# Minibinder design against a Legionella N-acyltransferase

The target is an N-acyltransferase (NAT) from Legionella.

Target sequence: MKLRLAEPKDSLAILHWRNDPHSRAMSRDQKHIDEVSHNLWFEKLLQNPKRLLLIGEMMDEAVGMVRFDQLINGTTWEVSIALAPQFRGQGLSKKLLEKSLNYFHSKYSEAVILAEIKQSNVPSRKLFESLGFQYVSTQGDILCFSYEEAYA

Starting binder: DRARRALRRLRRRAELAVRRQMSRLADENGEPVPLTVRIYDRRGRQVGEQAITASAEDSSPLELNLDPRTRGDVTVYIYDPQGKRYDVTVAN

In silico complex, binder last:
Amino acid sequence: MKLRLAEPKDSLAILHWRNDPHSRAMSRDQKHIDEVSHNLWFEKLLQNPKRLLLIGEMMDEAVGMVRFDQLINGTTWEVSIALAPQFRGQGLSKKLLEKSLNYFHSKYSEAVILAEIKQSNVPSRKLFESLGFQYVSTQGDILCFSYEEAYA
Amino acid sequence: DRARRALRRLRRRAELAVRRQMSRLADENGEPVPLTVRIYDRRGRQVGEQAITASAEDSSPLELNLDPRTRGDVTVYIYDPQGKRYDVTVAN
Repeated sequence: MKLRLAEPKDSLAILHWRNDPHSRAMSRDQKHIDEVSHNLWFEKLLQNPKRLLLIGEMMDEAVGMVRFDQLINGTTWEVSIALAPQFRGQGLSKKLLEKSLNYFHSKYSEAVILAEIKQSNVPSRKLFESLGFQYVSTQGDILCFSYEEAYA
Repeated sequence: DRARRALRRLRRRAELAVRRQMSRLADENGEPVPLTVRIYDRRGRQVGEQAITASAEDSSPLELNLDPRTRGDVTVYIYDPQGKRYDVTVAN
């Protein structure tokens, strides 16, 4: 698997992944996203230094994405992952997320990373736990996990 | 040692929870939002209280003050100016 920065050409694939019924059922926002709104959002995302969007590729085919969004008041970022529907269930999420975390830490070595996961999303919980994320808090039906580098 | 490390971990986790809520409110409002934070231990005793402001333009680190005797999980209540309360349970 190769990792690269998202590019304008990825817009339609990412829109498809965001609108997939499985992805919407597992997220906080279940609304369908129209192409015009998505294109405006994506254009702003690519230009925003507080956002990082990475694409995983296999044999020149995009298999999924990982996004990091910086929170206010510090060096804390939030992470989310989505696979293309046809690549789910093949064990690719862990590889994609692991490579993305390695890339992220090469640029932001002291950042704390949070993941928000619906309590019902057991596969996502296990994925993040397998990469060293630890449960930290609950708000409603959302669990928050943090990735904490070795903290002396 | 162990107690000081556990307190630092709890404080950091509470700060993360508050920062996450501050980011949501700043995104939703587009203007600074004054917030009151109250923190309670599992016995219902108040172990922290602090006024903060959620602002997209504020880069200052969030630092929460907790009673140094705090043990176990805490509940964080975040109040907006209209009195709406956001509840977060923070693991220690």

All structures and effects described here are computed, and none has been measured in an experiment.

## Helix 1 and the flanking contacts

Step 1. What does R13Q + S60A do to the starting binder?

Result: Predicted affinity is much lower. Binder Arg13, in helix 1, lies against target Val136, and the backbone of loop residue Ser60 hydrogen-bonds to target Asn73. The variant has no reliable binding pose, so neither substitution can be singled out. The start remains the baseline.

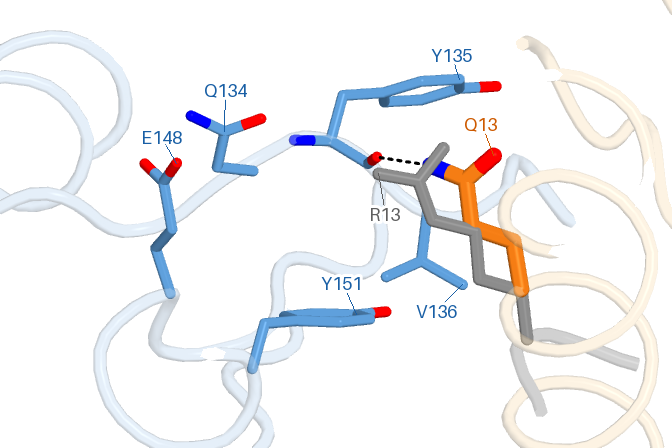
R13Q near target Val136, with the old side chain gray, the new one orange and target residues blue. Here and below, any dashes link polar atoms that lie close in one sampled model; some don't hold up in repeat predictions, and the text doesn't count them.

Step 2. How does L16F + S59E fare?

Result: Predicted affinity is higher, and this becomes the baseline. Phe16 keeps leucine's nonpolar contacts with target Val112 and Leu114. Loop residue 59, which only grazed target Asn73, now forms a salt bridge with target Lys50. Binder Arg20 also reaches target Cys144, and binder Leu62 gains a backbone hydrogen bond with Asn73. Either substitution could be responsible.

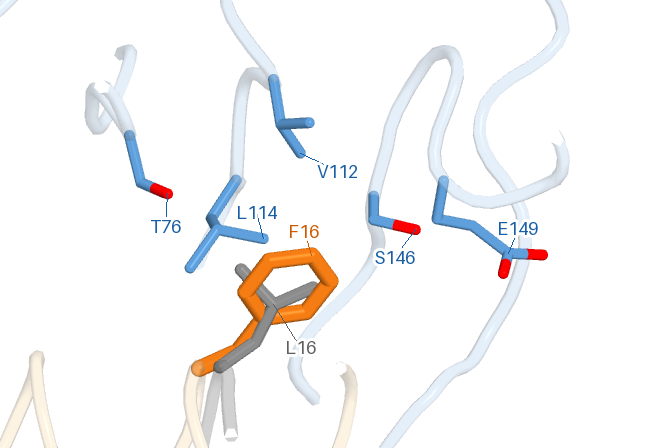
L16F beside target Val112 and Leu114.

Step 3. What follows from R24S + V88N?

Result: Predicted affinity falls sharply, and the baseline stands. Binder Arg24, in helix 1, pairs with target Glu116, while Val88 in strand 4 rests on target Gln139. The variant cannot be placed with confidence. Serine's lack of charge and reach is one plausible cause.

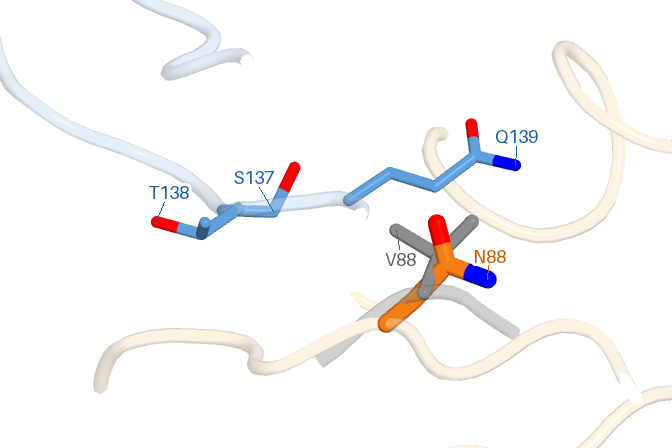
V88N beside target Ser137, Thr138 and Gln139.

Step 4. What is the effect of S23R + A91G?

Result: Far lower predicted affinity rules the pair out. In helix 1, binder Ser23 touches target Leu71 and hydrogen-bonds to the Ile72 backbone. Binder Ala91 contacts target Tyr135 and pairs backbones with Val136. Arginine adds bulk and glycine adds flexibility, but no dependable pose shows what either does.

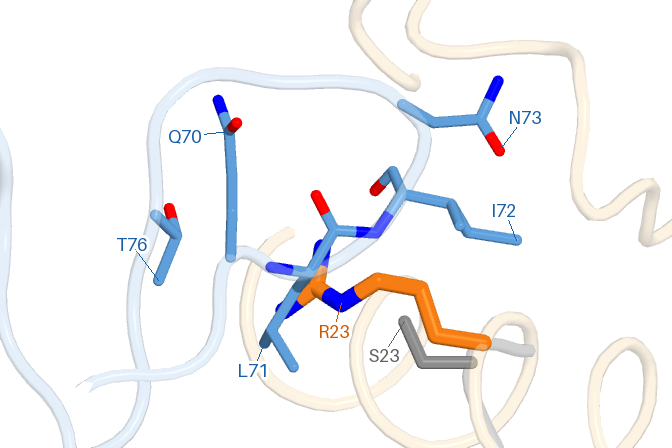
S23R, overlaid on the earlier pose, near target Leu71 and Ile72.

Step 5. How does R12M + S23N compare?

Result: It is dropped, with much lower predicted affinity and an uncertain pose. Binder Arg12, in helix 1, only brushes target Glu148. Suspicion therefore leans toward disturbing Ser23's hydrogen bond, though the pair cannot establish this.

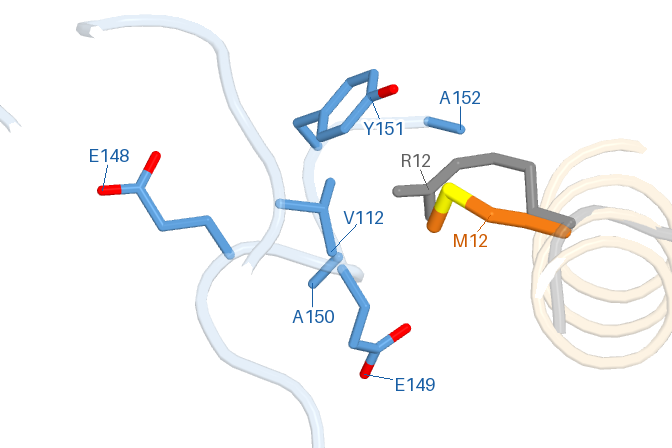
R12M, overlaid on the earlier pose, near target Val112 and Glu148.

Step 6. What happens with R20Y + P61F?

Result: Predicted affinity is far below the baseline's, which is kept. Binder Arg20, in helix 1, forms salt bridges with target Glu78 and Glu116 and contacts Leu71, Leu114 and Cys144. Loop residue Pro61 hardly meets target Asn73. No clear pose emerges; losing Arg20's charge is the likelier explanation, but it is not isolated.

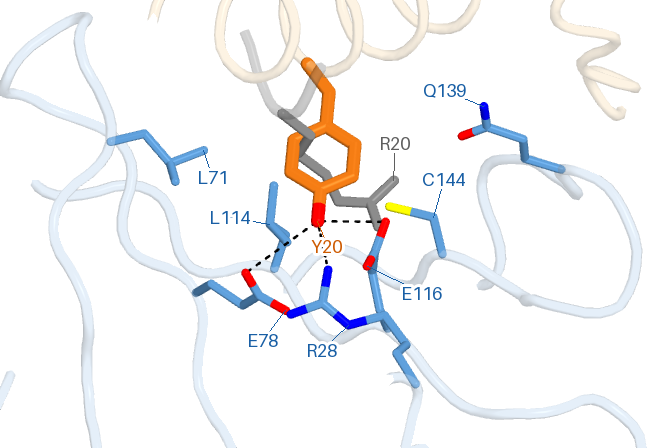
R20Y among target Glu78, Leu114 and Glu116.

## Around target Ile72 and Asn73

Step 7. What does S23R do alone?

Result: Predicted affinity is again much lower, with no trustworthy pose, and the substitution is discarded. It is therefore enough to account for step 4 without A91G. In this baseline, a long charged side chain seems a poor replacement for serine beside target Leu71 and Ile72.

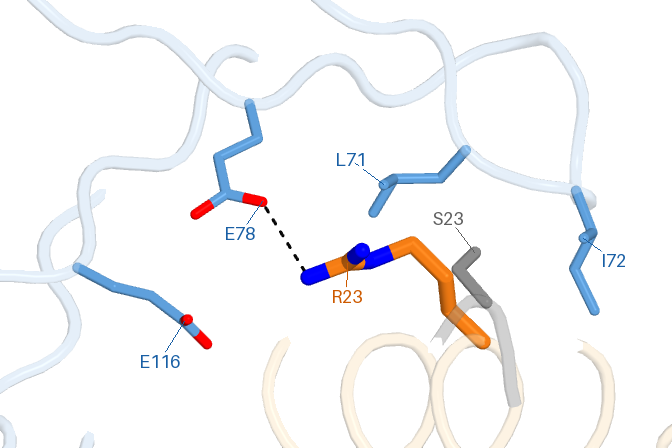
S23R near target Leu71, Ile72 and Glu78.

Step 8. How does the binder loop respond to E59F?

Result: A large drop in predicted affinity leaves the baseline unchanged. Phenylalanine cannot reproduce Glu59's salt bridge with target Lys50, and its ring may suit this loop poorly. The pose is too uncertain to distinguish these effects.

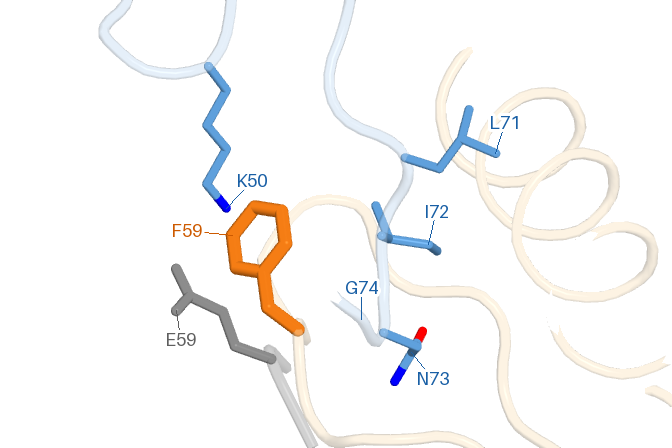
E59F, overlaid on the earlier pose, near target Lys50 and Asn73.

Step 9. What about the neighboring substitution D58L?

Result: Predicted affinity is far lower, the placement is unreliable, and Asp58 stays. This binder residue only skims target Asn73, so its contacts do not explain the loss. It may help shape the loop.

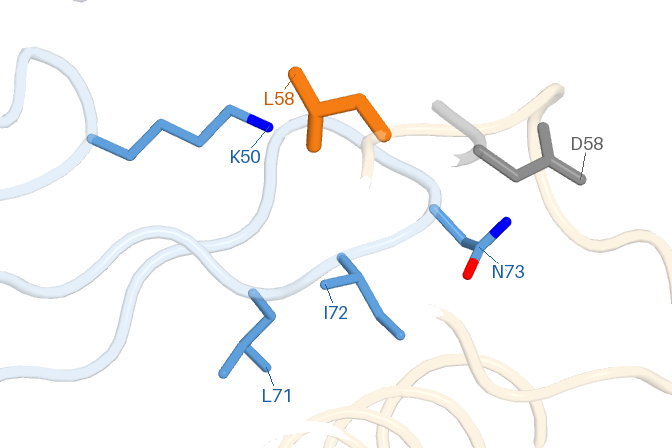
D58L, overlaid on the earlier pose, near target Ile72 and Asn73.

## Target Glu116 and the strand around Val136

Step 10. What does R24I do?

Result: It gives much lower predicted affinity and no convincing pose, so it is set aside. Binder Arg24 lies near the like-charged target Arg28 but forms a salt bridge with Glu116. Isoleucine removes both repulsion and attraction, and the outcome suggests that the attraction matters more.

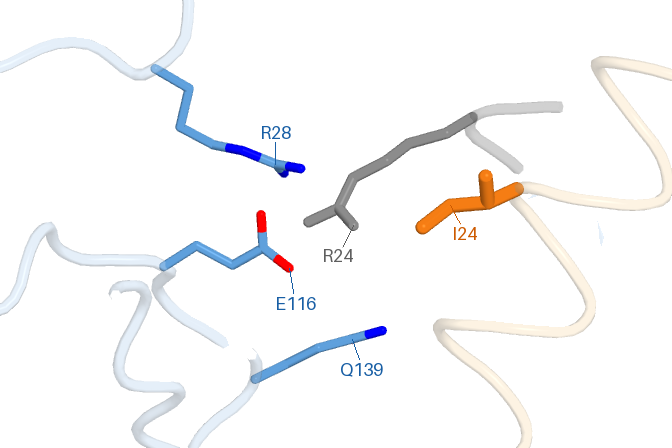
R24I beside target Arg28, Glu116 and Gln139.

Step 11. How does R24F + A91F fare?

Result: Predicted affinity drops steeply, and the baseline holds. The model finds no settled pose. Phe24 cannot supply the salt bridge to target Glu116, which fits steps 3 and 10. Whether a ring at binder position 91 suits target Tyr135 remains unknown.

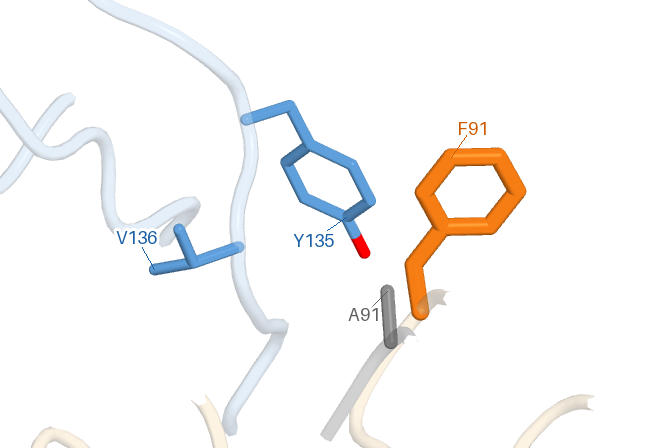
A91F beside target Tyr135 and Val136.

## Around target Leu71

Step 12. What is the effect of R19L?

Result: Predicted affinity is higher, making this the baseline. In helix 1, binder Arg19 touched target Leu71 and hydrogen-bonded to the Asn73 backbone. Leu19 instead nestles against Leu71, Asn73 and Thr76. Binder Ser60 and Leu62 also lose their hydrogen bonds to Asn73, so compact nonpolar packing appears to be worth more here than those bonds.

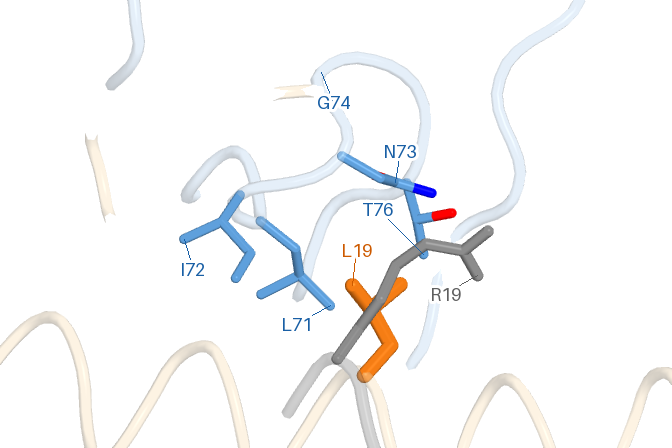
R19L against target Leu71, Asn73 and Thr76.

Step 13. What happens with S23R + E59D?

Result: Predicted affinity is about unchanged, and the baseline is retained. Binder Arg23 trades serine's hydrogen bond for salt bridges with target Asp69 and Glu78, while approaching the positive Arg51 and Arg67. The shorter Asp59 loses the bridge to target Lys50. Unlike step 7, this design has Leu19 and Asp59, so the cost of Arg23 seems to depend on its surroundings.

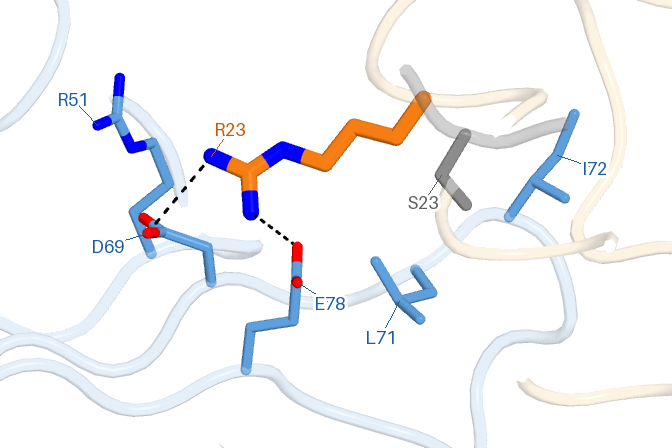
S23R among target Arg51, Asp69 and Glu78.

Step 14. How does S23Y + E59Y compare?

Result: The pair has lower predicted affinity and is not kept. Binder Tyr23 lies against target Arg51 and Leu71, and Tyr59 against Ile72 and Asn73. This packing apparently fails to repay the lost hydrogen bond to Ile72 and salt bridge to Lys50.

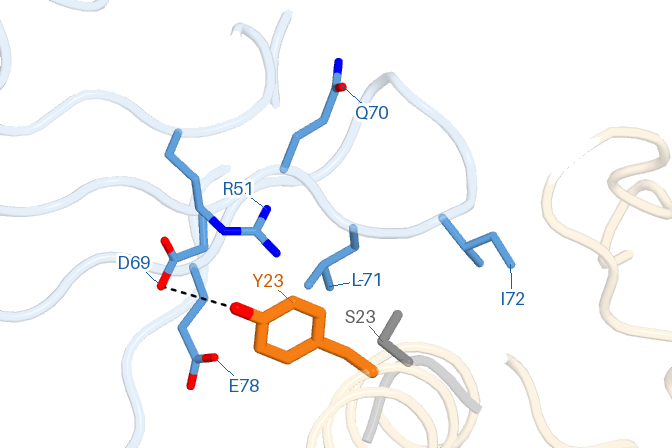
S23Y beside target Arg51 and Leu71.

## The target sheet around Val112 and Leu114

Step 15. What follows from F16K + A26V?

Result: Predicted affinity is lower, so the baseline stays. Binder Lys16 keeps contact with target Leu114, hydrogen-bonds to Ser146 and pairs with Glu148, but gives up Val112. Val26, in helix 1, loses alanine's faint contact with target Ile72, and binder Glu59's salt bridge disappears. A charged side chain may cover the nonpolar patch poorly, though its effect is not isolated.

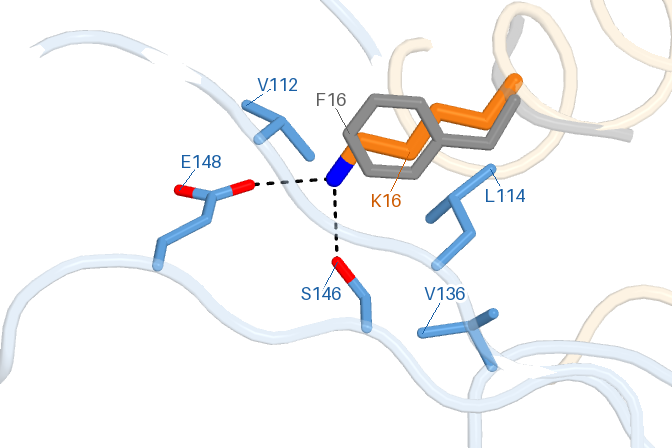
F16K near target Leu114, Ser146 and Glu148.

Step 16. What does F16L + V88Y do?

Result: Higher predicted affinity makes this the baseline. Binder position 16 returns to leucine, still touching target Val112 and Leu114. Tyr88 keeps valine's contact with target Gln139 and adds a hydrogen bond to it, while binder Arg20 gains one to target Ser137. These bonds may help, but neither substitution is tested alone. The gain comes despite losing binder Glu59's salt bridge, suggesting that it is dispensable.

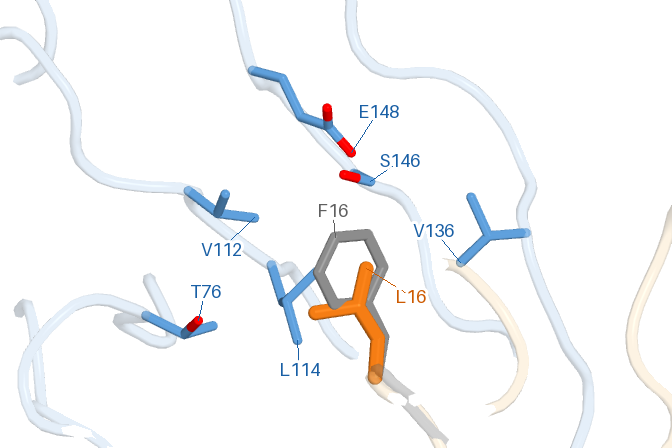
F16L beside target Val112 and Leu114.

Step 17. What is the effect of R12Q + R13H?

Result: There is no clear change in predicted affinity, and the baseline remains. Binder Gln12 loses the salt bridge that Arg12 now makes with target Glu148, while His13 preserves contact with target Val136. Binder Arg20's bond to Ser137 also goes. Neither charge at position 12 or 13 seems essential.

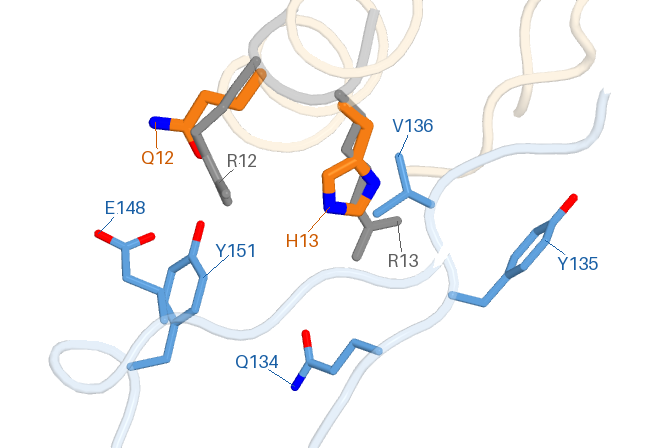
R12Q + R13H near target Val136 and Glu148.

Step 18. How does L16Y + E59V fare?

Result: Predicted affinity is roughly level, so neither substitution is adopted. Binder Tyr16 covers target Val112 and Leu114 and hydrogen-bonds to Glu148. Position 59 goes from resting on target Asn73 to grazing Ile72, and binder Arg20 loses its bond to Ser137. The changes may be minor or may offset each other.

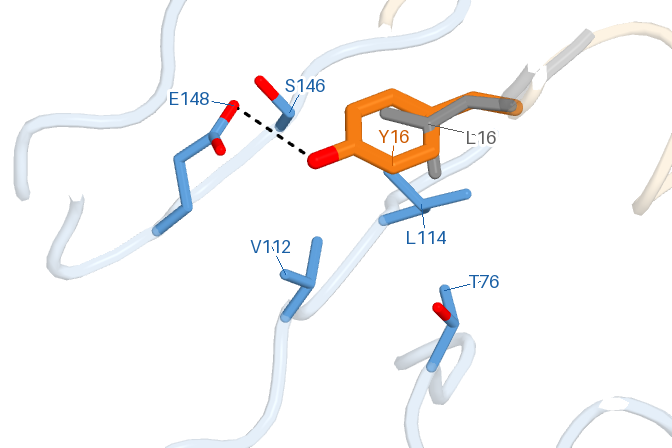
L16Y beside target Val112, Leu114 and Glu148.

## What this target wants from a binder

The best design comes from step 16 and differs from the start by R19L + S59E + V88Y. Its predicted affinity is much higher than the start's, and its interface is modelled with confidence.

Final binder: DRARRALRRLRRRAELAVLRQMSRLADENGEPVPLTVRIYDRRGRQVGEQAITASAEDESPLELNLDPRTRGDVTVYIYDPQGKRYDYTVAN

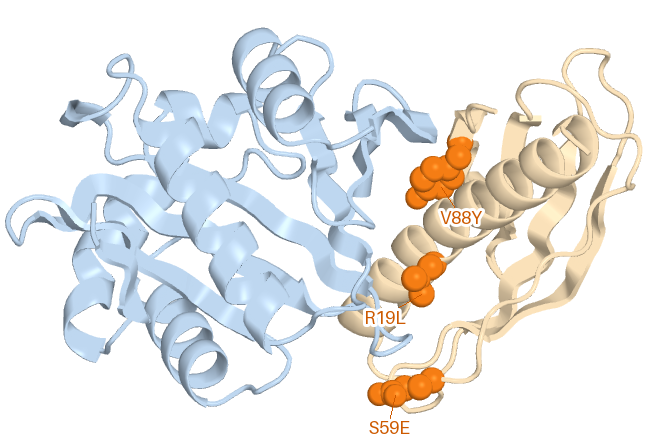
The final complex, with the target pale blue, the binder pale orange and side chains that differ from the start as orange spheres.

The predictions favor a helix that combines nonpolar packing with well-placed positive charge. Binder position 16 suits leucine or an aromatic ring over target Val112 and Leu114, and position 19 suits leucine against target Leu71, Asn73 and Thr76. Arginines at binder positions 20 and 24 meet the target's acidic patch, both reaching Glu116 and Arg20 also Glu78. Every design replacing either fares much worse, although only position 24 is tested alone. Serine is the safest choice at 23, where it bonds to the target Ile72 backbone.

Beyond the helix, the favored design has Tyr88 against target Gln139, with the backbones of binder Thr89 and Ala91 paired to target Thr138 and Val136. Binder positions 12, 13 and 59 allow some variation. The predictions argue against leucine at 58, phenylalanine at 59 and uncharged residues at 24, and, less firmly, against lysine at 16 and larger side chains at 23.